# Editing a nanobody against an aldehyde-activating protein

Target, an aldehyde-activating protein from Gammaproteobacteria: MNYSSTCSCGKVAIKISLPKNIEEYEPRACDCDFCMARSLSYLSDSNGQLKVYHSSELEPFKQGSEQASFWQCSSCHDLVVVTCEIDNHTKGAINARMFEKQYNLKPAVSVSPKTLAPEEKLNRWNTVWLKVEFCD

Starting nanobody, numbered sequentially along its chain: EVQLVESGGGLVQPGGSLRLSCTTSTSDFSKYYLGWYRQAPGKQRELVASIGPAGYANYADSMKGRFTISRDNARNTVFLEMNNLTTEDTAVYYCNAKRRSAGSRLQDYWGQGTQVTVSS

The two are predicted to dock like this:
């Protein structure tokens, strides 16, 4: 199933392919201070794919263990996607807020990735995150 | 290779102010995403502030309103103005520069850090 959205100002566009209906997913809310302060939650599926268009409009930053990059729009500052690089692949999770106006998403469930060792965190992301391609 | 040199750290009393500077050796400074990170003893390194090529600043929530990041592209320098310092701000502060290499891949460069100590 294919879904599309943009950041608030429209400069960054995304297309996501999911094996299930998007409303069947439980968004995951990280319990770290950064994610809680911003009410962030994420959607992913290891059998899905995310394409990010006009990705040059995104600015990256790091948080926590710094294993992942957070990408926000340089104009409207919406957080769009979080990514990590595993071998020759980019894996990531999309900010659930990208779809909350269009769909009735399930309530987010709390997760605590900060309790995992760095290698365990990468292994989990590789098994649950989307394949991601930045398209310019 | 990019070299980053921090300066401006030191000892300051609670309530005091410091200005950190970081000068780079790159000719393409205006294309870099610049940041200040800090690491207190026994803690993970954390973002304090970042500033992109377009000048948009991003701050960790706990520093919002007390710290200001800025960049001077003519001098290849990024600054961190720190006000109303407390003992909890004691840490080594690191300058960081990021550049996109391909797609979502980033090249990271780090300075050696400058110590900030807040104590009476």
């Amino acid at each position: 199933m294919n879904y599309s959205s943009t950041c608030s100002c429209g400069k960054v566009a995304i297309k996501i392919s999911l094996p299930k209906n998007i409303e069947e997913y439980e968004p995951r809310a990280c319990d770290c201070d950064f994610c809680m302060a911003r009410s962030l939650s994420y959607l992913s599926d290891s059998n899905g794919q995310l394409k990010v268009y006009h990705s040059s409009e995104l600015e990256p930053f790091k948080q926590g263990s710094e294993q992942a990059s957070f990408w926000q729009c340089s104009s409207c500052h919406d957080l769009v996607v979080v990514t990590c690089e595993i071998d020759n692949h980019t894996k990531g999770a999309i900010n659930a807020r990208m779809f909350e106006k269009q769909y009735n998403l399930k309530p987010a469930v709390s997760v605590s990735p900060k309790t995992l060792a760095p290698e365990e965190k990468l292994n989990r992301w590789n098994t649950v995150w989307l394949k991601v391609e930045f398209c310019d | 290779e990019v070299q980053l040199v921090e300066s401006g750290g030191g000892l300051v009393q609670p309530g005091g102010s410091l200005r950190l500077s970081c000068t780079t050796s790159t000719s393409d400074f205006s294309k870099y995403y610049l940041g200040w990170y800090r690491q207190a003893p026994g803690k993970q390194r954390e973002l304090v502030a970042s500033i992109g090529p377009a000048g948009y600043a991003n701050y960790a929530d706990s520093m919002k309103g007390r710290f200001t990041i800025s960049r001077d592209n003519a001098r290849n320098t990024v600054f961190l103005e720190m006000n109303n310092l407390t003992t909890e701000d004691t840490a080594v502060y690191y300058c960081n520069a990021k550049r996109r290499s391909a797609g979502s891949r980033l090249q990271d460069y780090w300075g050696q850090g400058t110590q900030v100590t807040v104590s009476s």

Every structure and outcome here is predicted by computer, and none comes from a binding measurement.

## R105D

Q: What happens when the binder's CDR3 takes the charge-reversing edit R105D?

A: The mutant scores far below the starting design, which remains the template. R105 lies against the target's E85 and forms a salt bridge with it, whereas the mutant has no reliably predicted binding position. Aspartate probably replaces that attraction with repulsion between two acids.

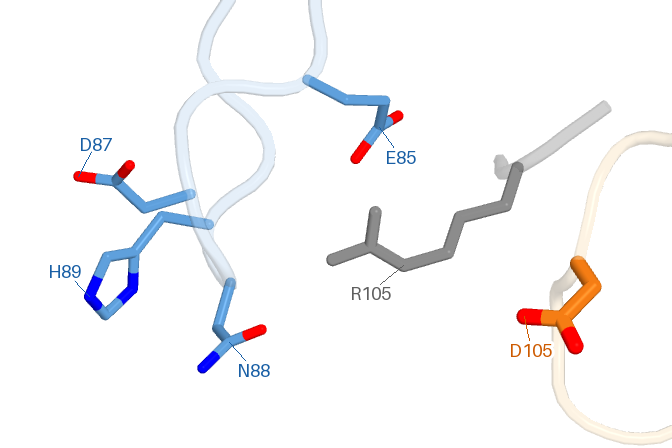
R105D overlaid on the template's pose near target E85, D87, N88 and H89, with the old side chain gray, the new one orange and target residues blue. Throughout, dashed lines are the polar contacts of just the one model drawn; the description keeps to bonds found in a majority of the models.

## Y33H

Q: How does Y33H, in the binder's CDR1, compare with the template?

A: It underperforms in silico by a wide margin and is dropped. Y33 rests against E59 and P60 on a target strand, and with histidine the model cannot place the binder with confidence. Aromatic rings stack well on proline, and the smaller, more polar histidine may cover this patch poorly.

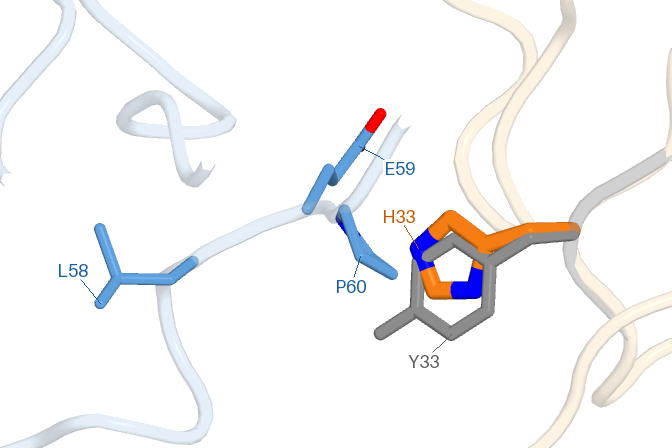
Y33H superimposed on the template's pose beside target L58, E59 and P60.

## S104R

Q: What does the CDR3 edit S104R do?

A: Predicted binding is sharply reduced, so the template keeps serine. S104 hydrogen-bonds to the target's E85 and T90 and touches its F134. Arginine could in principle pair with E85, yet no dependable complex emerges, which suggests too little room for a long side chain.

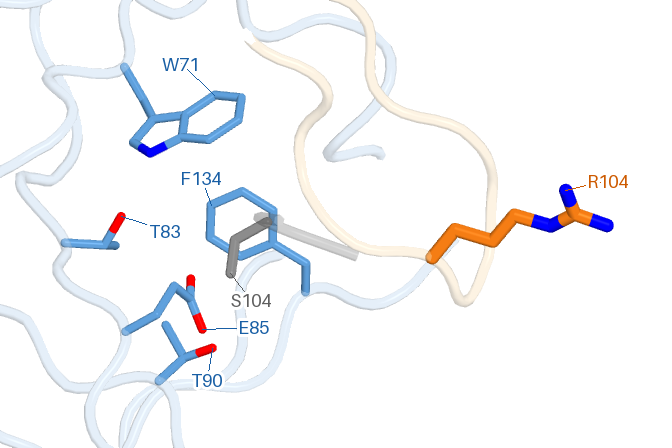
S104R laid onto the template's pose among target W71, T83, E85, T90 and F134.

## Y56R

Q: How does the binder fare with Y56R in CDR2?

A: This mutant scores below the template and is set aside. Y56 leans on the target's H77, while the arginine version has an uncertain placement. A flat aromatic ring may suit this histidine better than a flexible, charged chain does.

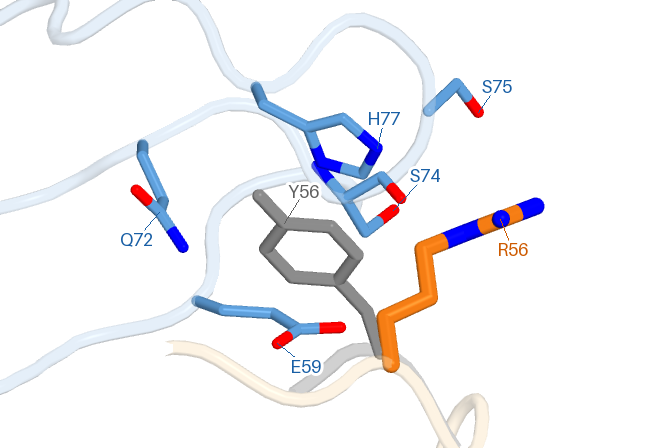
Y56R overlaid on the template's pose near target E59, Q72, S74, S75 and H77.

## G103L

Q: What follows from adding a side chain in CDR3 with G103L?

A: The mutant falls far below the template in silico and is not kept. G103 only grazes the target's F134. Leucine might seem a natural partner for that ring, but the model finds no convincing way to dock the mutant. The loop may need glycine's small size or its backbone freedom.

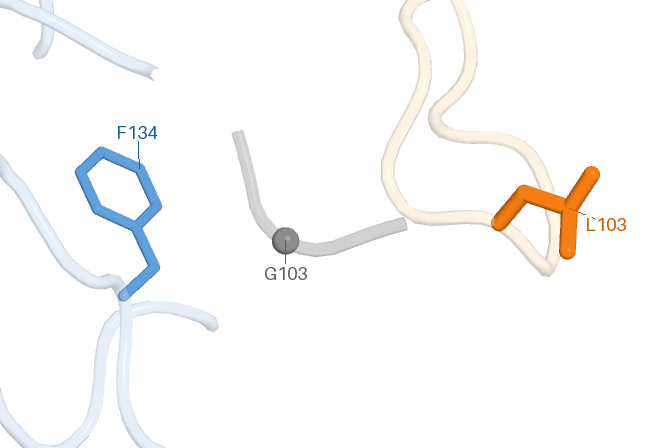
G103L superimposed on the template's pose next to target F134.

## P53I + A54S

Q: What is the effect of the neighbouring CDR2 edits P53I + A54S?

A: Predicted binding is improved, and this mutant becomes the template. P53 had no lasting contact, and A54 only brushed the target's E59. Now I53 and S54 both hydrogen-bond to E59 through their backbones, while S54 also bonds to it by its side chain and touches target S74.

Elsewhere, binder Y56 meets target Q72, and binder N58 meets target F61. The binder's Y37 gives up contact with target K62 and gains a hydrogen bond to E66, while its L106 loses target W71.

Replacing proline frees a backbone NH and serine adds a hydroxyl, both plausible donors for a glutamate. Since the edits come together, neither can be credited alone.

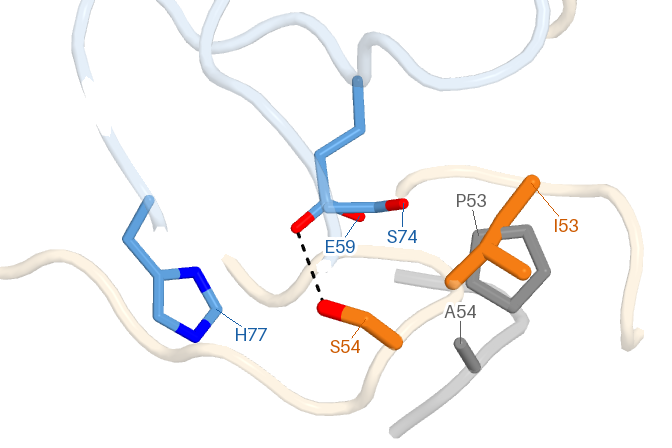
P53I + A54S with target E59, S74 and H77.

## Y33S

Q: Where does Y33S, in CDR1, stand against the template?

A: It scores far below, and tyrosine stays. Serine keeps a hydroxyl but lacks the ring that covers the target's E59 and P60, and the predicted complex becomes unreliable. Taken with Y33H, this suggests that the position needs a large aromatic surface.

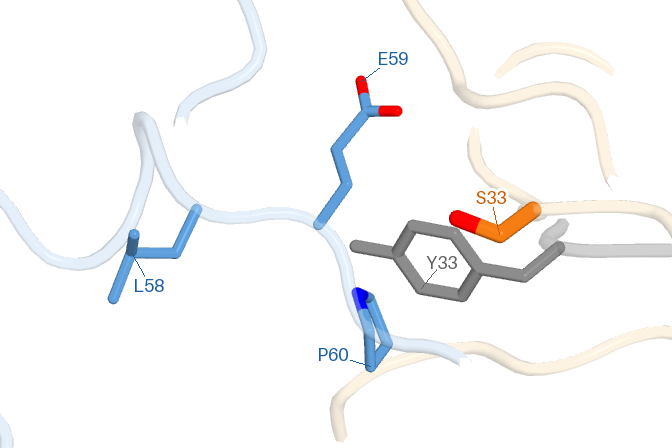
Y33S beside target L58, E59 and P60.

## G103I

Q: How does the CDR3 loop respond to G103I?

A: The mutant underperforms heavily in silico and is discarded. Glycine's faint touch on the target's F134 gives way to a complex the model cannot settle. Isoleucine and leucine branch differently yet fare alike, so added bulk or lost flexibility is the likely cost.

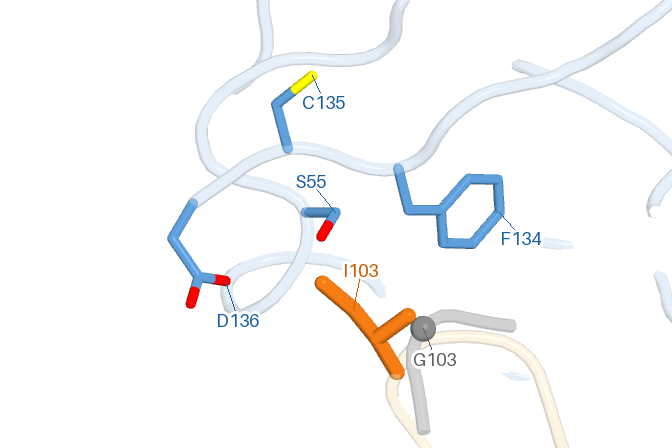
G103I near target S55, F134, C135 and D136.

## Y56W

Q: What comes of exchanging one aromatic residue for another with Y56W in CDR2?

A: The mutant outperforms the template in silico and takes its place. Y56 touched the target's Q72 and H77; W56 keeps both and also reaches F61. Nearby, binder I53 settles against target S74, binder S54 hydrogen-bonds to target H77, and binder N58 bonds to the backbone of target K62.

Tryptophan's broader ring probably spans this patch more fully. A preference for aromatic surface would also account for the earlier Y56R result.

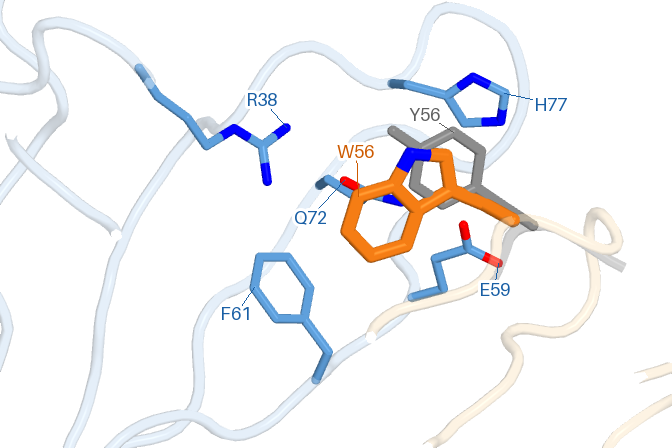
Y56W with target R38, E59, F61, Q72 and H77.

## S104G

Q: What happens when S104G removes a side chain from CDR3?

A: Predicted binding is greatly reduced, and the template is retained. Here S104 nestles against the target's W71 and F134 and hydrogen-bonds to E85 and T90. With glycine, no trustworthy binding position is found. It may leave this niche empty or make the loop too loose.

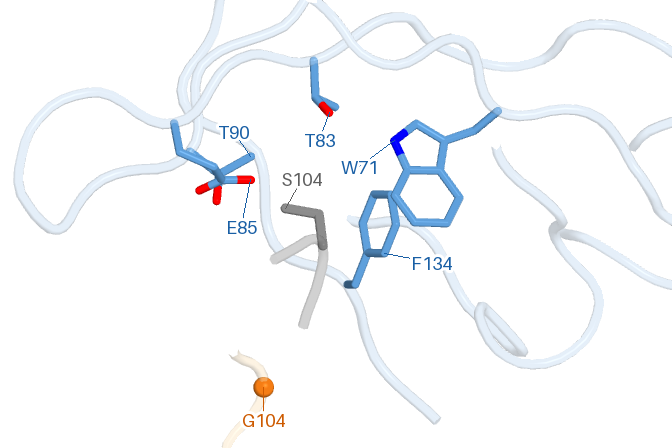
S104G laid onto the template's pose among target W71, T83, E85, T90 and F134.

## Y59S

Q: How does Y59S, at the end of the binder's CDR2, perform?

A: It scores below the template and is not carried forward. Y59 uses its backbone to hydrogen-bond to the target's Q63, whereas S59 makes no persistent contact. The neighbouring binder residue N58 also loses its contact with target F61 and its bond to the K62 backbone. Serine has the same backbone atoms, so the tyrosine ring probably helps indirectly, by holding this stretch in position.

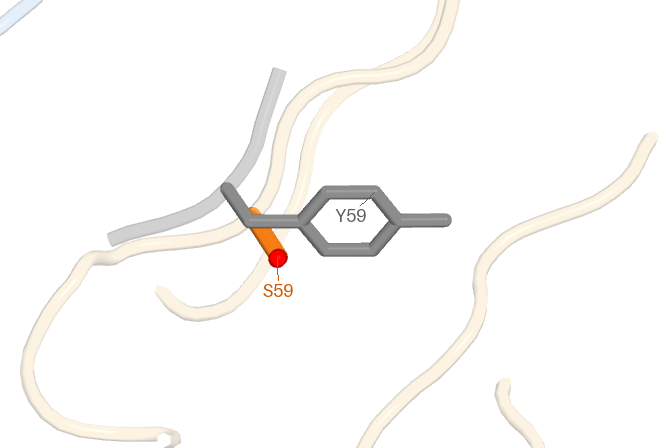
Y59S, with no target residue near enough to be drawn.

## S104M + R105Y

Q: What do the CDR3 edits S104M + R105Y do together?

A: The pair underperforms badly in silico, leaving the template as it was. S104 occupies the niche formed by target W71, E85, T90 and F134, while R105 lies along target E85 and hydrogen-bonds to the D87 backbone. The mutant cannot be docked with any certainty. Methionine may crowd the niche, and tyrosine removes a positive charge beside acidic residues, but their effects cannot be separated.

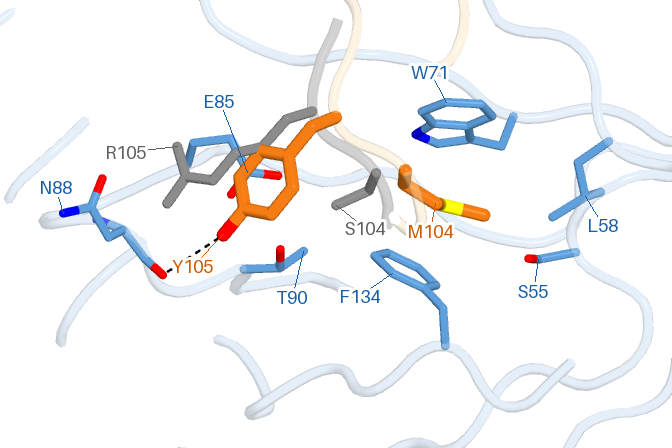
S104M + R105Y near target S55, L58, W71, E85, N88, T90 and F134.

## S104P

Q: What is the result of placing proline in CDR3 with S104P?

A: Predicted binding is essentially unchanged, and the template keeps S104. Proline gives up serine's hydrogen bonds to the target's E85 and T90, but sits against W71, T90 and F134. Those bonds therefore appear replaceable. A compact side chain that fills the niche seems to be enough, with proline's rigidity perhaps helping.

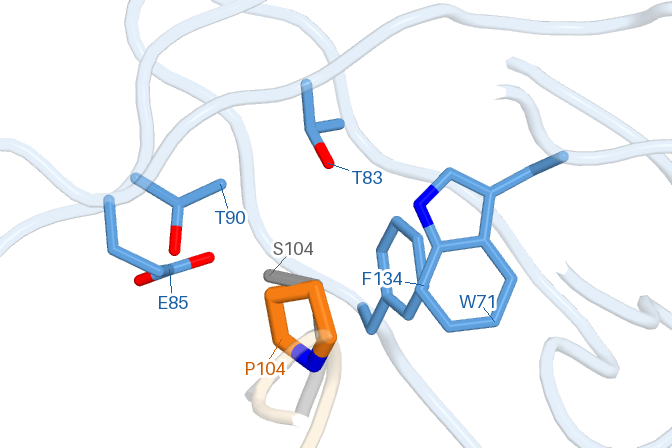
S104P among target W71, T83, E85, T90 and F134.

## S104K

Q: How does S104K, in CDR3, compare with the template?

A: The mutant scores far below it and is dropped. Serine's fit against target W71, E85, T90 and F134 is replaced by an unreliable placement. As with arginine, the chance of pairing with E85 apparently cannot make up for the length of the side chain.

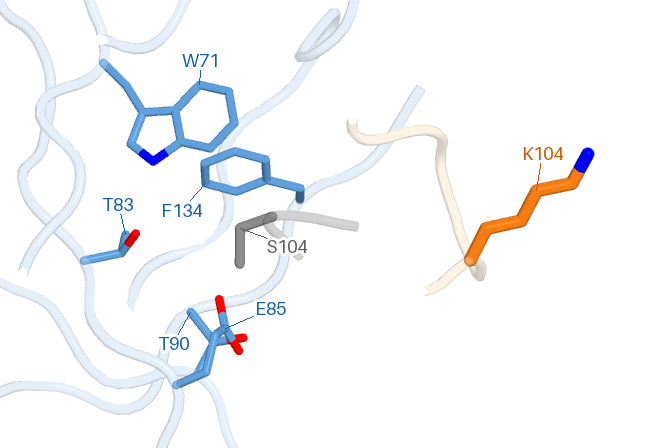
S104K overlaid on the template's pose among target W71, T83, E85, T90 and F134.

## R100F + G103D

Q: What follows from R100F + G103D in CDR3?

A: Predicted binding is strongly reduced, and neither edit is kept. R100 hydrogen-bonds to both the backbone and side chain of the target's S55 and lies against S55 and W71, while G103 skims target F134. The model gives the mutant no dependable position. Phenylalanine cannot make arginine's hydrogen bonds, and aspartate adds bulk and charge where other glycine replacements fared poorly. Either edit, or both, could be responsible.

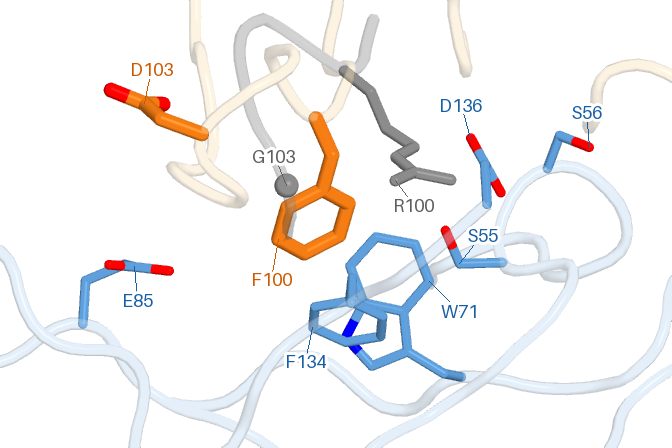
R100F + G103D near target S55, S56, W71, E85, F134 and D136.

## I53D + L106F

Q: How does the binder fare with I53D in CDR2 and L106F in CDR3?

A: This mutant scores well below the template, a large loss, and is set aside. I53 bonds through its backbone to the target's E59 and touches S74, while L106 rests on target P60 and W71. With both changed, the complex is poorly defined. Aspartate may repel E59 and phenylalanine may be too bulky, though neither is tested alone.

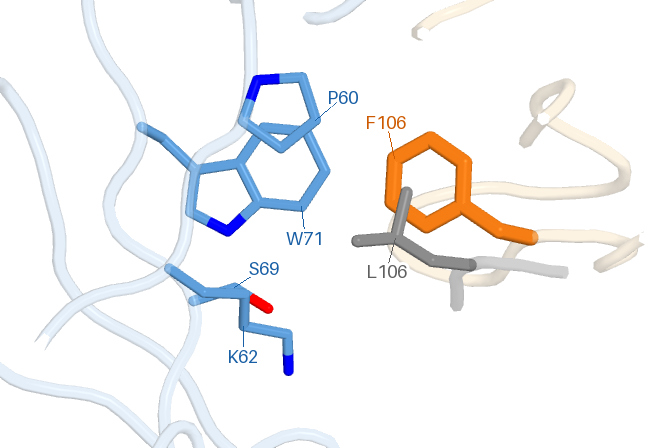
L106F beside target P60, K62, S69 and W71.

## K98L

Q: What does K98L, at the base of the binder's CDR3, do?

A: It outperforms the template in silico and is carried forward. K98 lay against the target's K62, putting like charges close together. L98 keeps that contact and adds target P60. Leucine probably relieves repulsion while offering a nonpolar surface to the proline ring and the lysine's carbon chain.

The binder's framework contacts shift too. Its Y37 leaves target E66 to lie against K62 and bond to that residue's backbone, and its L47 gains target F61. In CDR2, I53 loses its contact with target S74.

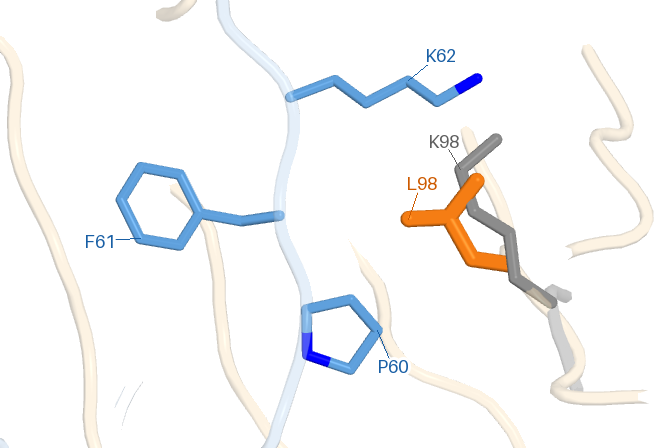
K98L with target P60, F61 and K62.

## P53I + A54S + Y56W + K98L

The best design overall carries these four edits. It scores far above the starting nanobody, and its interface is predicted with confidence.

Final sequence: EVQLVESGGGLVQPGGSLRLSCTTSTSDFSKYYLGWYRQAPGKQRELVASIGISGWANYADSMKGRFTISRDNARNTVFLEMNNLTTEDTAVYYCNALRRSAGSRLQDYWGQGTQVTVSS

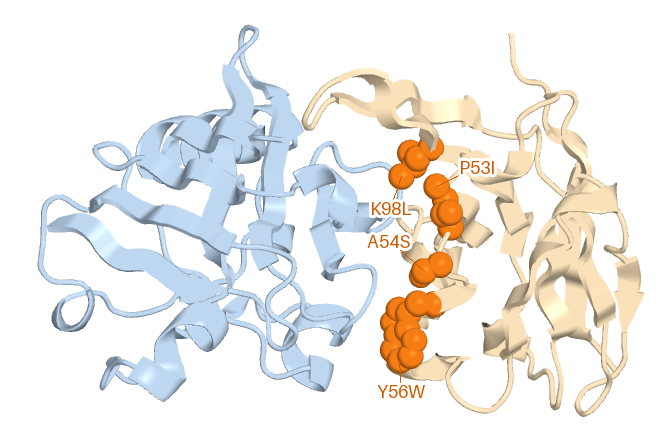
The whole final complex, with the target pale blue, the binder pale orange and the side chains that differ from the start as orange spheres.

## What this target wants from a binder

The predictions favor a binder that covers the target's strand at E59, P60 and F61 and the loop beginning at K62. Binder Y33 supplies a large ring over E59 and P60, and I53 with S54 offers hydrogen-bond donors to E59. Leucines at 98 and 106 meet P60, and binder D108 forms a salt bridge with K62 in the final model. Framework Y37 and L47 extend the coverage. In CDR2, a broad aromatic such as W56 is favored beside target H77, and Y59 appears to support the surrounding contacts.

The rest of CDR3 seems to need a close fit. The predictions favor glycine at 103 and a compact serine or proline at 104, between target W71, T90 and F134. R105 complements target E85. R100 bonds to the target backbone at S55 and L58, although its contribution is never isolated.

The predictions disfavor smaller residues at binder positions 33 and 59, arginine at 56, bulk at 103, glycine or long side chains at 104, and an acid at 105. They also suggest keeping a positive charge at 98 away from the target's K62.